Engineer: The target is a four helix bundle protein from Methanomicrobia, possibly just one domain of it: MEGGVKMGFLSLDGIFKQRRTRYEMSEDEKFYLMNCSDLLAEIMSVIDGVVVMHDFFWEKVGEGKYEKEMRKCGDAAKSTLSQAEYIKAPDRFKEMHEHLVKGLKYLEDSYKESVVYLADRQREHIARAIELALLGSAELRDGNRQWEKVKAKAKKEGSE

The starting minibinder is: MSEAVAEIIRKFVEAIYDGIDPDEALEEAEEILKENGDDEDKEDVLELLKSAAKPLEKIFKEE

Here is the predicted structure of the unmutated complex.
Amino acid sequence: MEGGVKMGFLSLDGIFKQRRTRYEMSEDEKFYLMNCSDLLAEIMSVIDGVVVMHDFFWEKVGEGKYEKEMRKCGDAAKSTLSQAEYIKAPDRFKEMHEHLVKGLKYLEDSYKESVVYLADRQREHIARAIELALLGSAELRDGNRQWEKVKAKAKKEGSE
Amino acid sequence: MSEAVAEIIRKFVEAIYDGIDPDEALEEAEEILKENGDDEDKEDVLELLKSAAKPLEKIFKEE
């Protein structure tokens, strides 16, 4: 029902399930995907239902807890973004990686904007935060689409 | 993500913030996506906007 919370972002099933699918990959590519899988697992526990979380936390948890959770999520997003920017993506995954980094930048800014809301209670900050979360989600979905293209190309080449 | 898709997302949030009915905002977003010709992520973007529509309306109608 609230399926949007279920991670239309980056189909983690698509990325994690590559472990079940046999591909012709170099060791660098395998290492890259393991690193991205770890980063995504960390951030996905944070960004699950960003839109729903803004709705819930704004009304349900009170100011102190809302601020604490948004700062915690923002710190996690900042740390994940820094790690993603450090990773050198193999050529086949460069486009996917660009989407990952761009999506993480949007998500970090979303949490920052949510914290800014507490300074003056202007609802425009929440509108901006949700806009940023949607932009981040769209970028991450583009990244997953690039991953699907890599998988399809590898499968085609392997059958020849 | 194309800049056209990013602008559709921004306009969608702005429309609901300005009080436009979410169903009307969704219809407009869908029409613009159809006109772009870049359908690669059309269904994903629409699903994303549909999931956000009701929470956005709720948030902006509260004070």

Analyst: All structures and binding outcomes here are computed predictions, not experimental measurements.

Engineer: What does M to N at binder position 1 do? Methionine lies against target L135 and E139, with backbone hydrogen bonds to E139 and D142.

Analyst: The candidate ranks worse, so the starting design remains our reference. Asparagine keeps no lasting hold on the target, probably because it is too short and polar to cover the leucine.

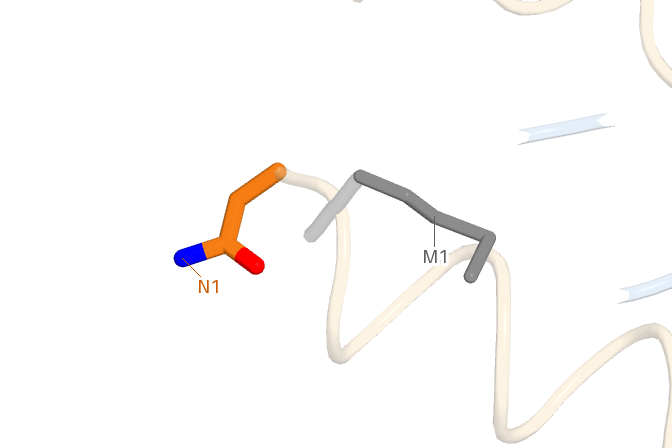
M to N at position 1, with the old binder overlaid on the new pose, old side chain gray and new orange; target residues, blue in close-ups, are too distant to appear. The close-ups each come from a single predicted structure, whose polar contacts are dashed; the text counts only contacts that most of the models share.

Engineer: And R to Q at position 10, in helix 1? Arginine rests on target E131 and forms a salt bridge with it, though target R128 is nearby.

Analyst: That is a far poorer predicted binder, with no reliable placement on the target. Arginine's charge and reach may both matter here.

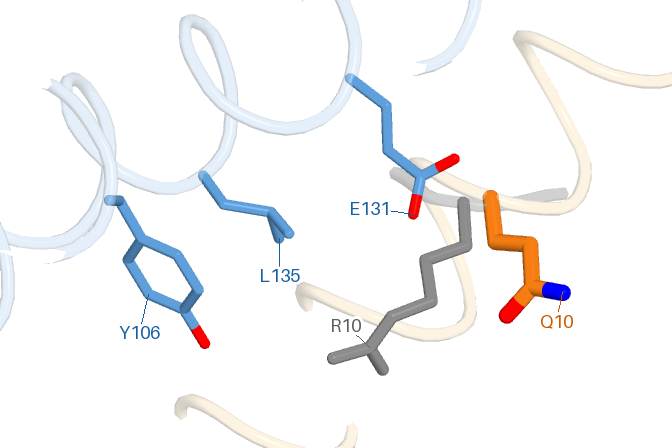
R to Q at position 10, overlaid on the earlier pose near target Y106, E131 and L135.

Engineer: Suppose we combine V to I at position 13 with D to E at position 44. Valine touches target A127 and E131; aspartate hydrogen-bonds to target R141 through the backbone and pairs with R145.

Analyst: Together they rank worse. Glutamate keeps the R145 salt bridge and leans on R141, but isoleucine loses A127, and binder Y17 loses target E124 and A127. Extra bulk may lift helix 1, though either edit could be responsible.

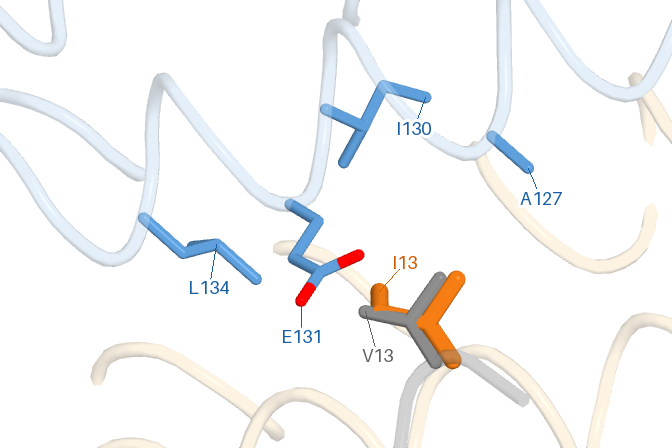
V to I at position 13, with target A127, I130, E131 and L134.

Engineer: How about I to H at position 9, where isoleucine sits against target L134 and L135?

Analyst: It ranks far worse, and the binder's position becomes uncertain. A polar ring is probably a poor partner for two leucines.

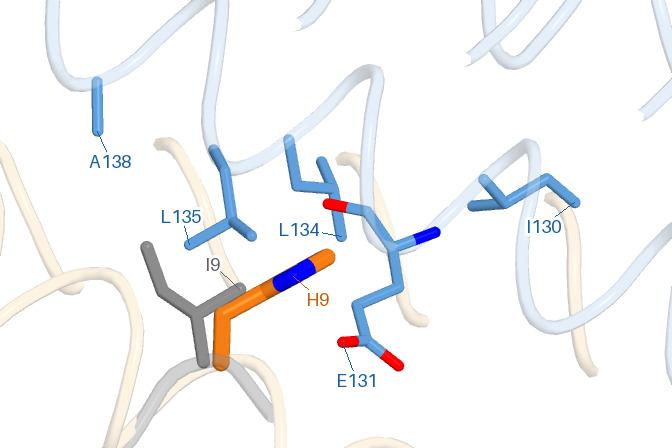
I to H at position 9, overlaid on the earlier pose near target L134 and L135.

Engineer: In helix 3, binder L48 touches target L134, S137, A138 and R141. What about L to E at position 48?

Analyst: The result is a poorer predicted binder. Glutamate hydrogen-bonds to S137 and pairs with R141, but the hydrophobic contacts disappear, as does binder D44's salt bridge to target R145. The new polar bonds apparently do not repay those losses.

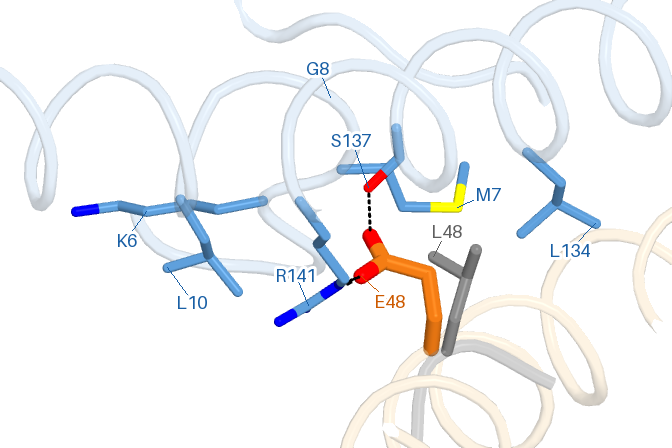
L to E at position 48, with target L134, S137 and R141.

Engineer: Take D to F at position 44 with P to E at position 55. Aspartate engages target R141 and R145, while proline has no consistent partner.

Analyst: This candidate ranks far worse and has no trustworthy bound arrangement. Removing an acid beside two arginines is a plausible cause, but replacing proline could also reshape helix 3.

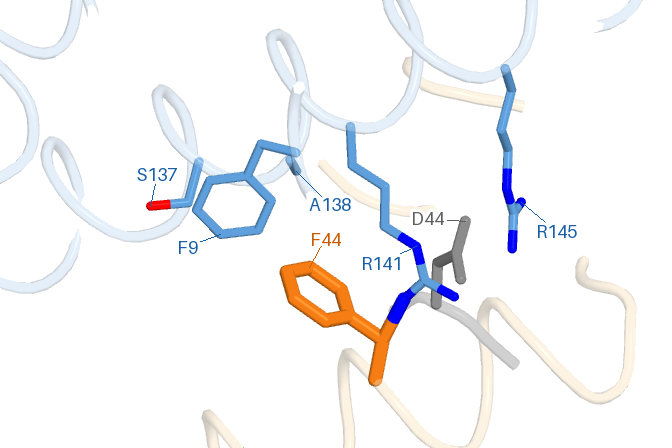
D to F at position 44, with target A138, R141 and R145.

Engineer: What about V to F at position 13 plus E to W at position 62? Valine meets target A127 and E131. Glutamate touches target W58, sits by the like-charged E59, and makes a backbone hydrogen bond to R123.

Analyst: The pair ranks worse. Phenylalanine reaches target I130, E131 and L134, while tryptophan finds no stable partner. Binder R10 trades its E131 salt bridge for a hydrogen bond to target Y106. The ring may displace helix 1, but the edits cannot be separated.

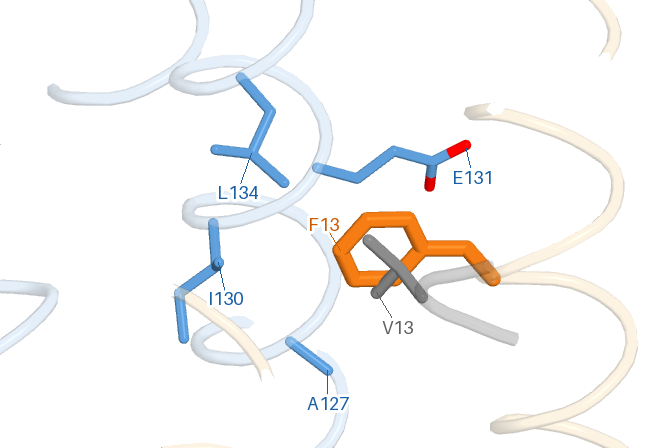
V to F at position 13, with target A127, I130, E131 and L134.

Engineer: And E to K at position 62 alone, replacing that same glutamate beside target W58, E59 and R123?

Analyst: This is a better predicted binder and becomes the reference. Lysine makes no persistent contact in this candidate, so the gain likely comes from relieving repulsion with E59.

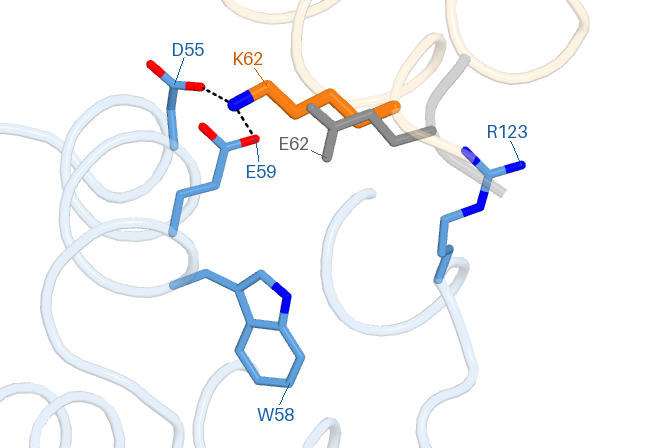
E to K at position 62, with target D55, W58, E59 and R123.

Engineer: Consider S to M at position 51 and F to Y at position 60. Serine hydrogen-bonds to the backbone of target F9, and phenylalanine lies on target I126 and A127.

Analyst: They rank far worse than the reference. Methionine contacts target M7 but gives up the hydrogen bond, tyrosine only grazes target R123, and binder A52 loses F9. Both edits sacrifice contacts, so either may contribute.

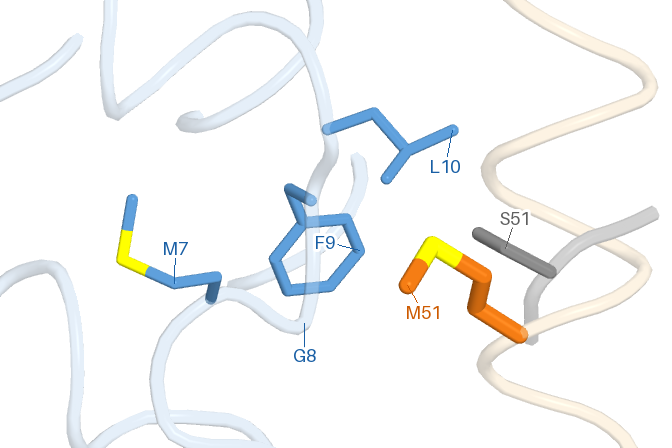
S to M at position 51, with target M7, G8, F9 and L10.

Engineer: Binder E40, in a loop, rests on target R145 and forms a salt bridge with K149. How does E to F at position 40 fare?

Analyst: Worse than the reference. The ring just brushes R145 and cannot pair with K149, which suggests this basic patch prefers an acid.

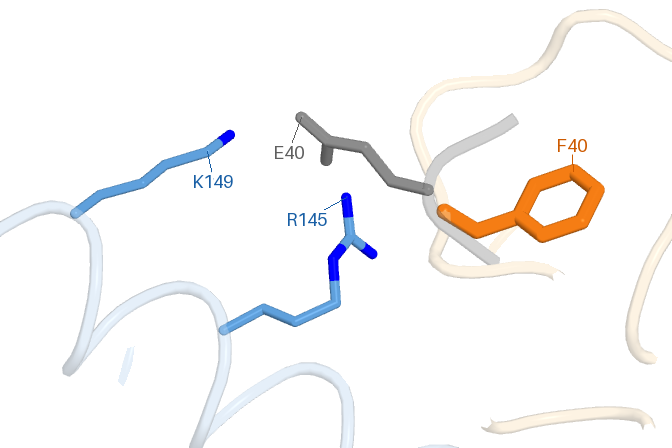
E to F at position 40, with target R145 and K149.

Engineer: What of K to N at position 62, where lysine has no regular partner?

Analyst: The ranking is essentially unchanged, so lysine stays. Asparagine makes only faint contact with target R123. A neutral residue doing as well supports the idea that removing the negative charge is what helps.

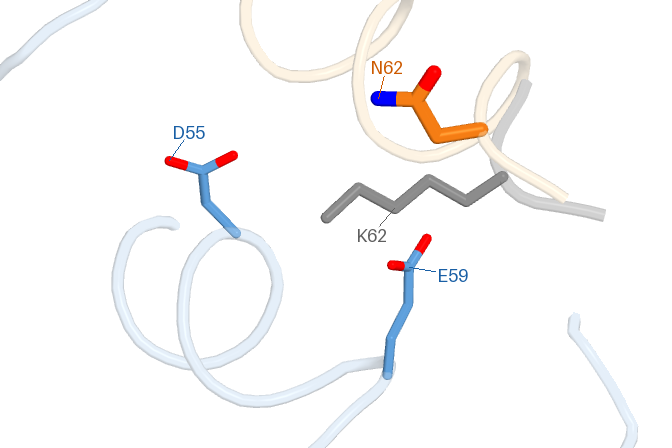
K to N at position 62, with target D55 and E59.

Engineer: Now take M to F at position 1 with E to W at position 63. Methionine covers target L135 and E139, with backbone bonds to E139 and D142; glutamate holds nothing consistently.

Analyst: That makes a far poorer predicted binder. Phenylalanine adds target Y106 and A138, and tryptophan reaches target H54, W58, R123 and I126. Yet binder R10 loses its salt bridge to target E131, Y17 loses target E124, and A52 loses target L134. Bulky ends may pull the middle out of place.

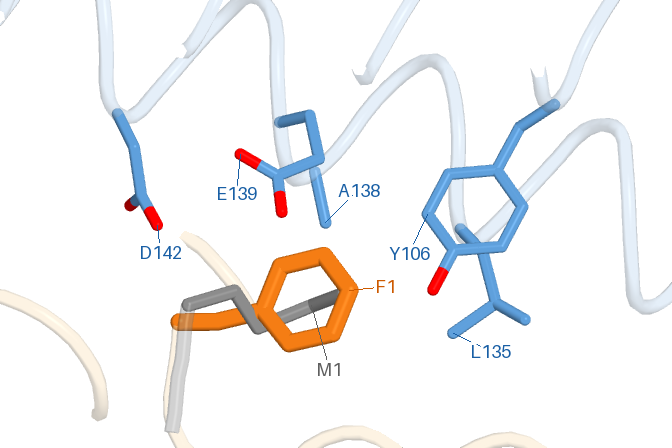
M to F at position 1, with target Y106, L135, A138, E139 and D142.

Engineer: And A to N at position 52? Alanine touches target F9 and L134.

Analyst: It ranks better and is carried forward. Asparagine keeps both partners. Binder R10 gains target L135 and V13 gains target I130, but the salt bridges from binder R10 and E47 to target E131 and R141 vanish. The contacts do not clearly explain the gain.

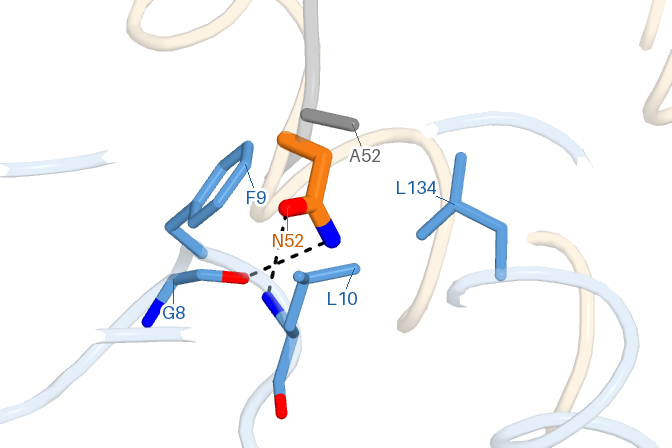
A to N at position 52, with target G8, F9, L10 and L134.

Engineer: What about Y to F at position 17, where tyrosine lies along target R123, E124 and A127?

Analyst: It ranks about level, and the reference keeps tyrosine. Phenylalanine meets the same residues, so the ring seems to matter more than the hydroxyl.

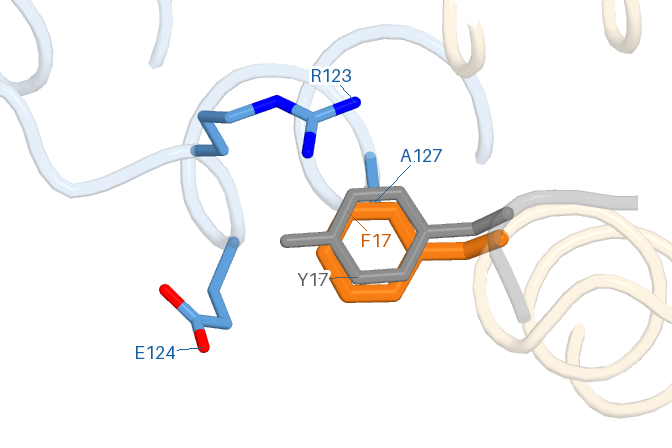
Y to F at position 17, with target R123, E124 and A127.

Engineer: Suppose we pair A to E at position 6 with K to E at position 58. Alanine skims target L135, and lysine has no dependable contact in the reference.

Analyst: The candidate ranks worse. Binder E6 hydrogen-bonds to target Y106 and touches L135, while binder E58 meets target W58. Placing a charge against the leucine may be costly, though the contacts do not settle it.

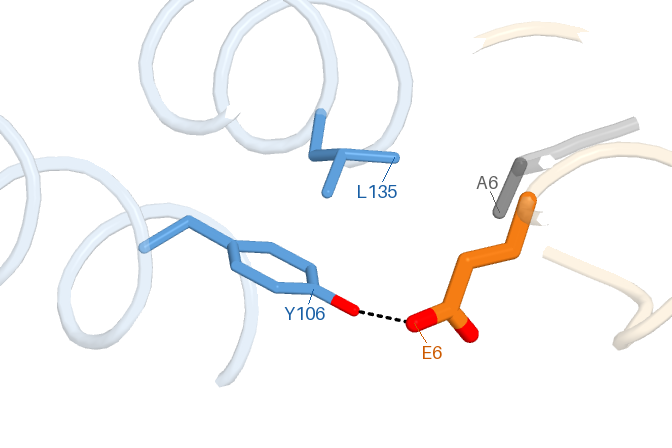
A to E at position 6, with target Y106 and L135.

Engineer: What if K to E at position 58, replacing that unengaged lysine, comes with D to S at position 41? Aspartate pairs with target R145 but sits near the like-charged D142.

Analyst: This combination is a better predicted binder, and both edits enter the reference. Serine hydrogen-bonds to D142, plausibly turning repulsion into attraction. As in the previous candidate, binder E58 meets target W58, I59 gains target F57, and R10 regains its bridge to target E131. The comparison suggests the accompanying edit makes the difference, but neither of these two is tested alone.

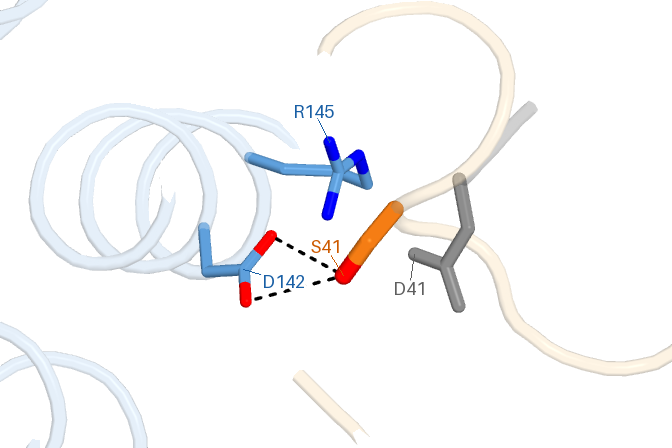
D to S at position 41, with target D142 and R145.

Engineer: How does M to Q at position 1 compare? Methionine now touches target L135, A138 and E139, with a backbone bond to D142.

Analyst: It ranks far worse, with no dependable docking position. Glutamine is similar in length to methionine, so this and the asparagine result point to a need for nonpolar character.

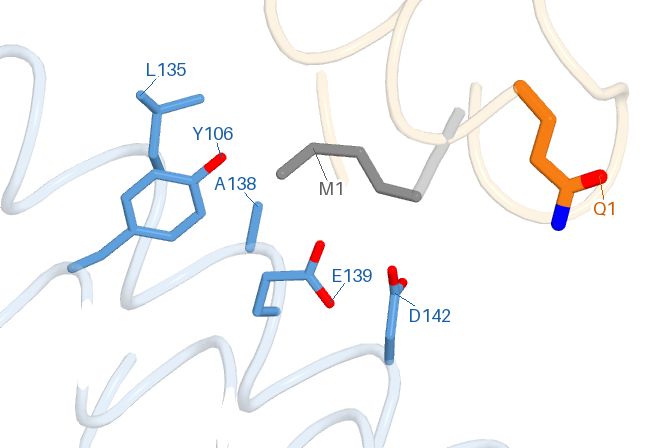
M to Q at position 1, overlaid on the earlier pose near target L135, A138, E139 and D142.

Engineer: And F to W at position 60? Phenylalanine sits on target A127 and I130, with a backbone hydrogen bond to R123.

Analyst: Tryptophan gives a poorer predicted binder. It keeps that bond and leans on R123, but leaves A127 and I130, and binder I59 loses I130 too. The larger ring probably does not fit this hydrophobic spot.

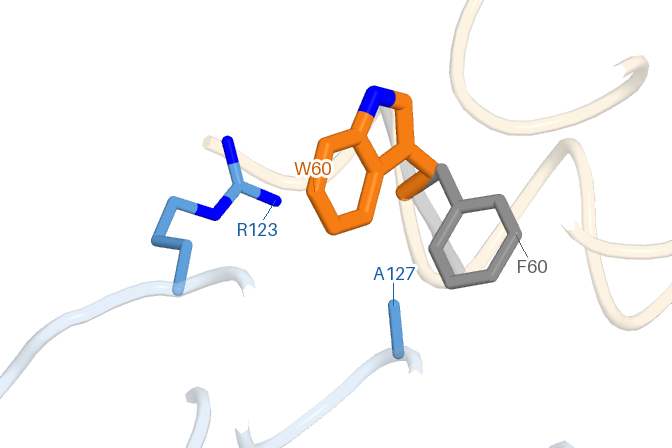
F to W at position 60, with the old binder overlaid on the new pose near target R123 and A127.

Engineer: What about P to I at position 55, where proline lightly touches target W58?

Analyst: The ranking hardly moves, so proline stays. Isoleucine's contact with W58 is just as slight, suggesting this position contributes little directly.

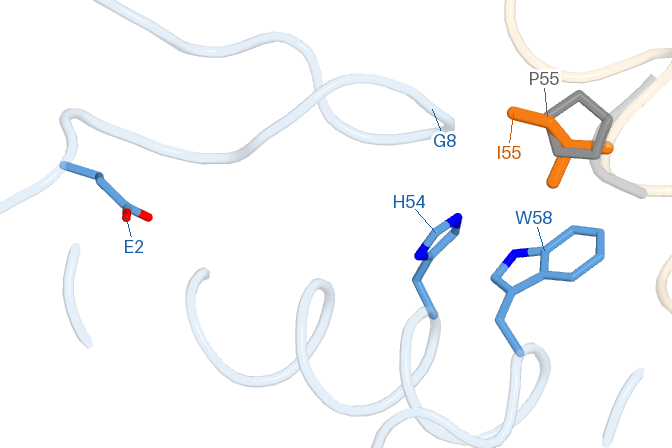
P to I at position 55, with target E2, G8, H54 and W58.

Engineer: Which design is best overall?

Analyst: The reference carrying D to S at position 41, A to N at position 52, K to E at position 58 and E to K at position 62. It is a far better predicted binder than the start, with a confidently modelled interface: MSEAVAEIIRKFVEAIYDGIDPDEALEEAEEILKENGDDESKEDVLELLKSNAKPLEEIFKKE

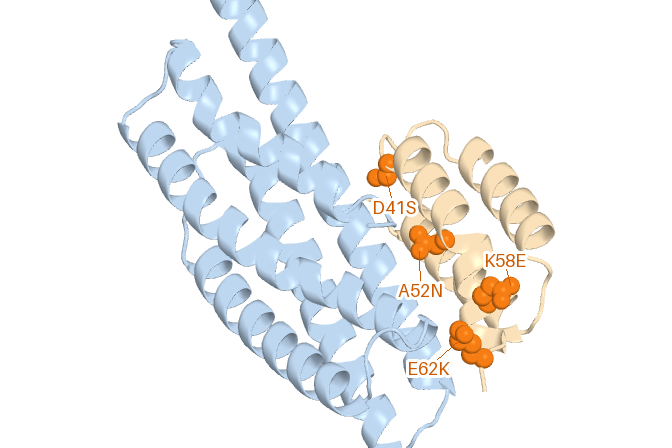
The final complex, target pale blue and binder pale orange, with side chains that differ from the start as orange spheres.

Engineer: So what does this target want from a binder?

Analyst: The predictions favor nonpolar side chains along target A127, I130, L134, L135 and A138, supplied by binder M1, I9, V13, L48, L56, I59 and F60. Position 17 takes tyrosine or phenylalanine, and position 52 does better with asparagine than alanine.

Around that core, they favor matched charges: arginine at binder position 10 by target E131, and acids at 40 and 44 by target R141, R145 and K149. The best design also drops the acids facing target acids, using serine at 41 and lysine at 62, where asparagine serves about equally.

They disfavor polar replacements at binder positions 1, 9 and 48, and larger side chains at 60 and possibly 13. Avoid adding contacts at the expense of the hydrophobic core, since several candidates gain new partners and still rank worse.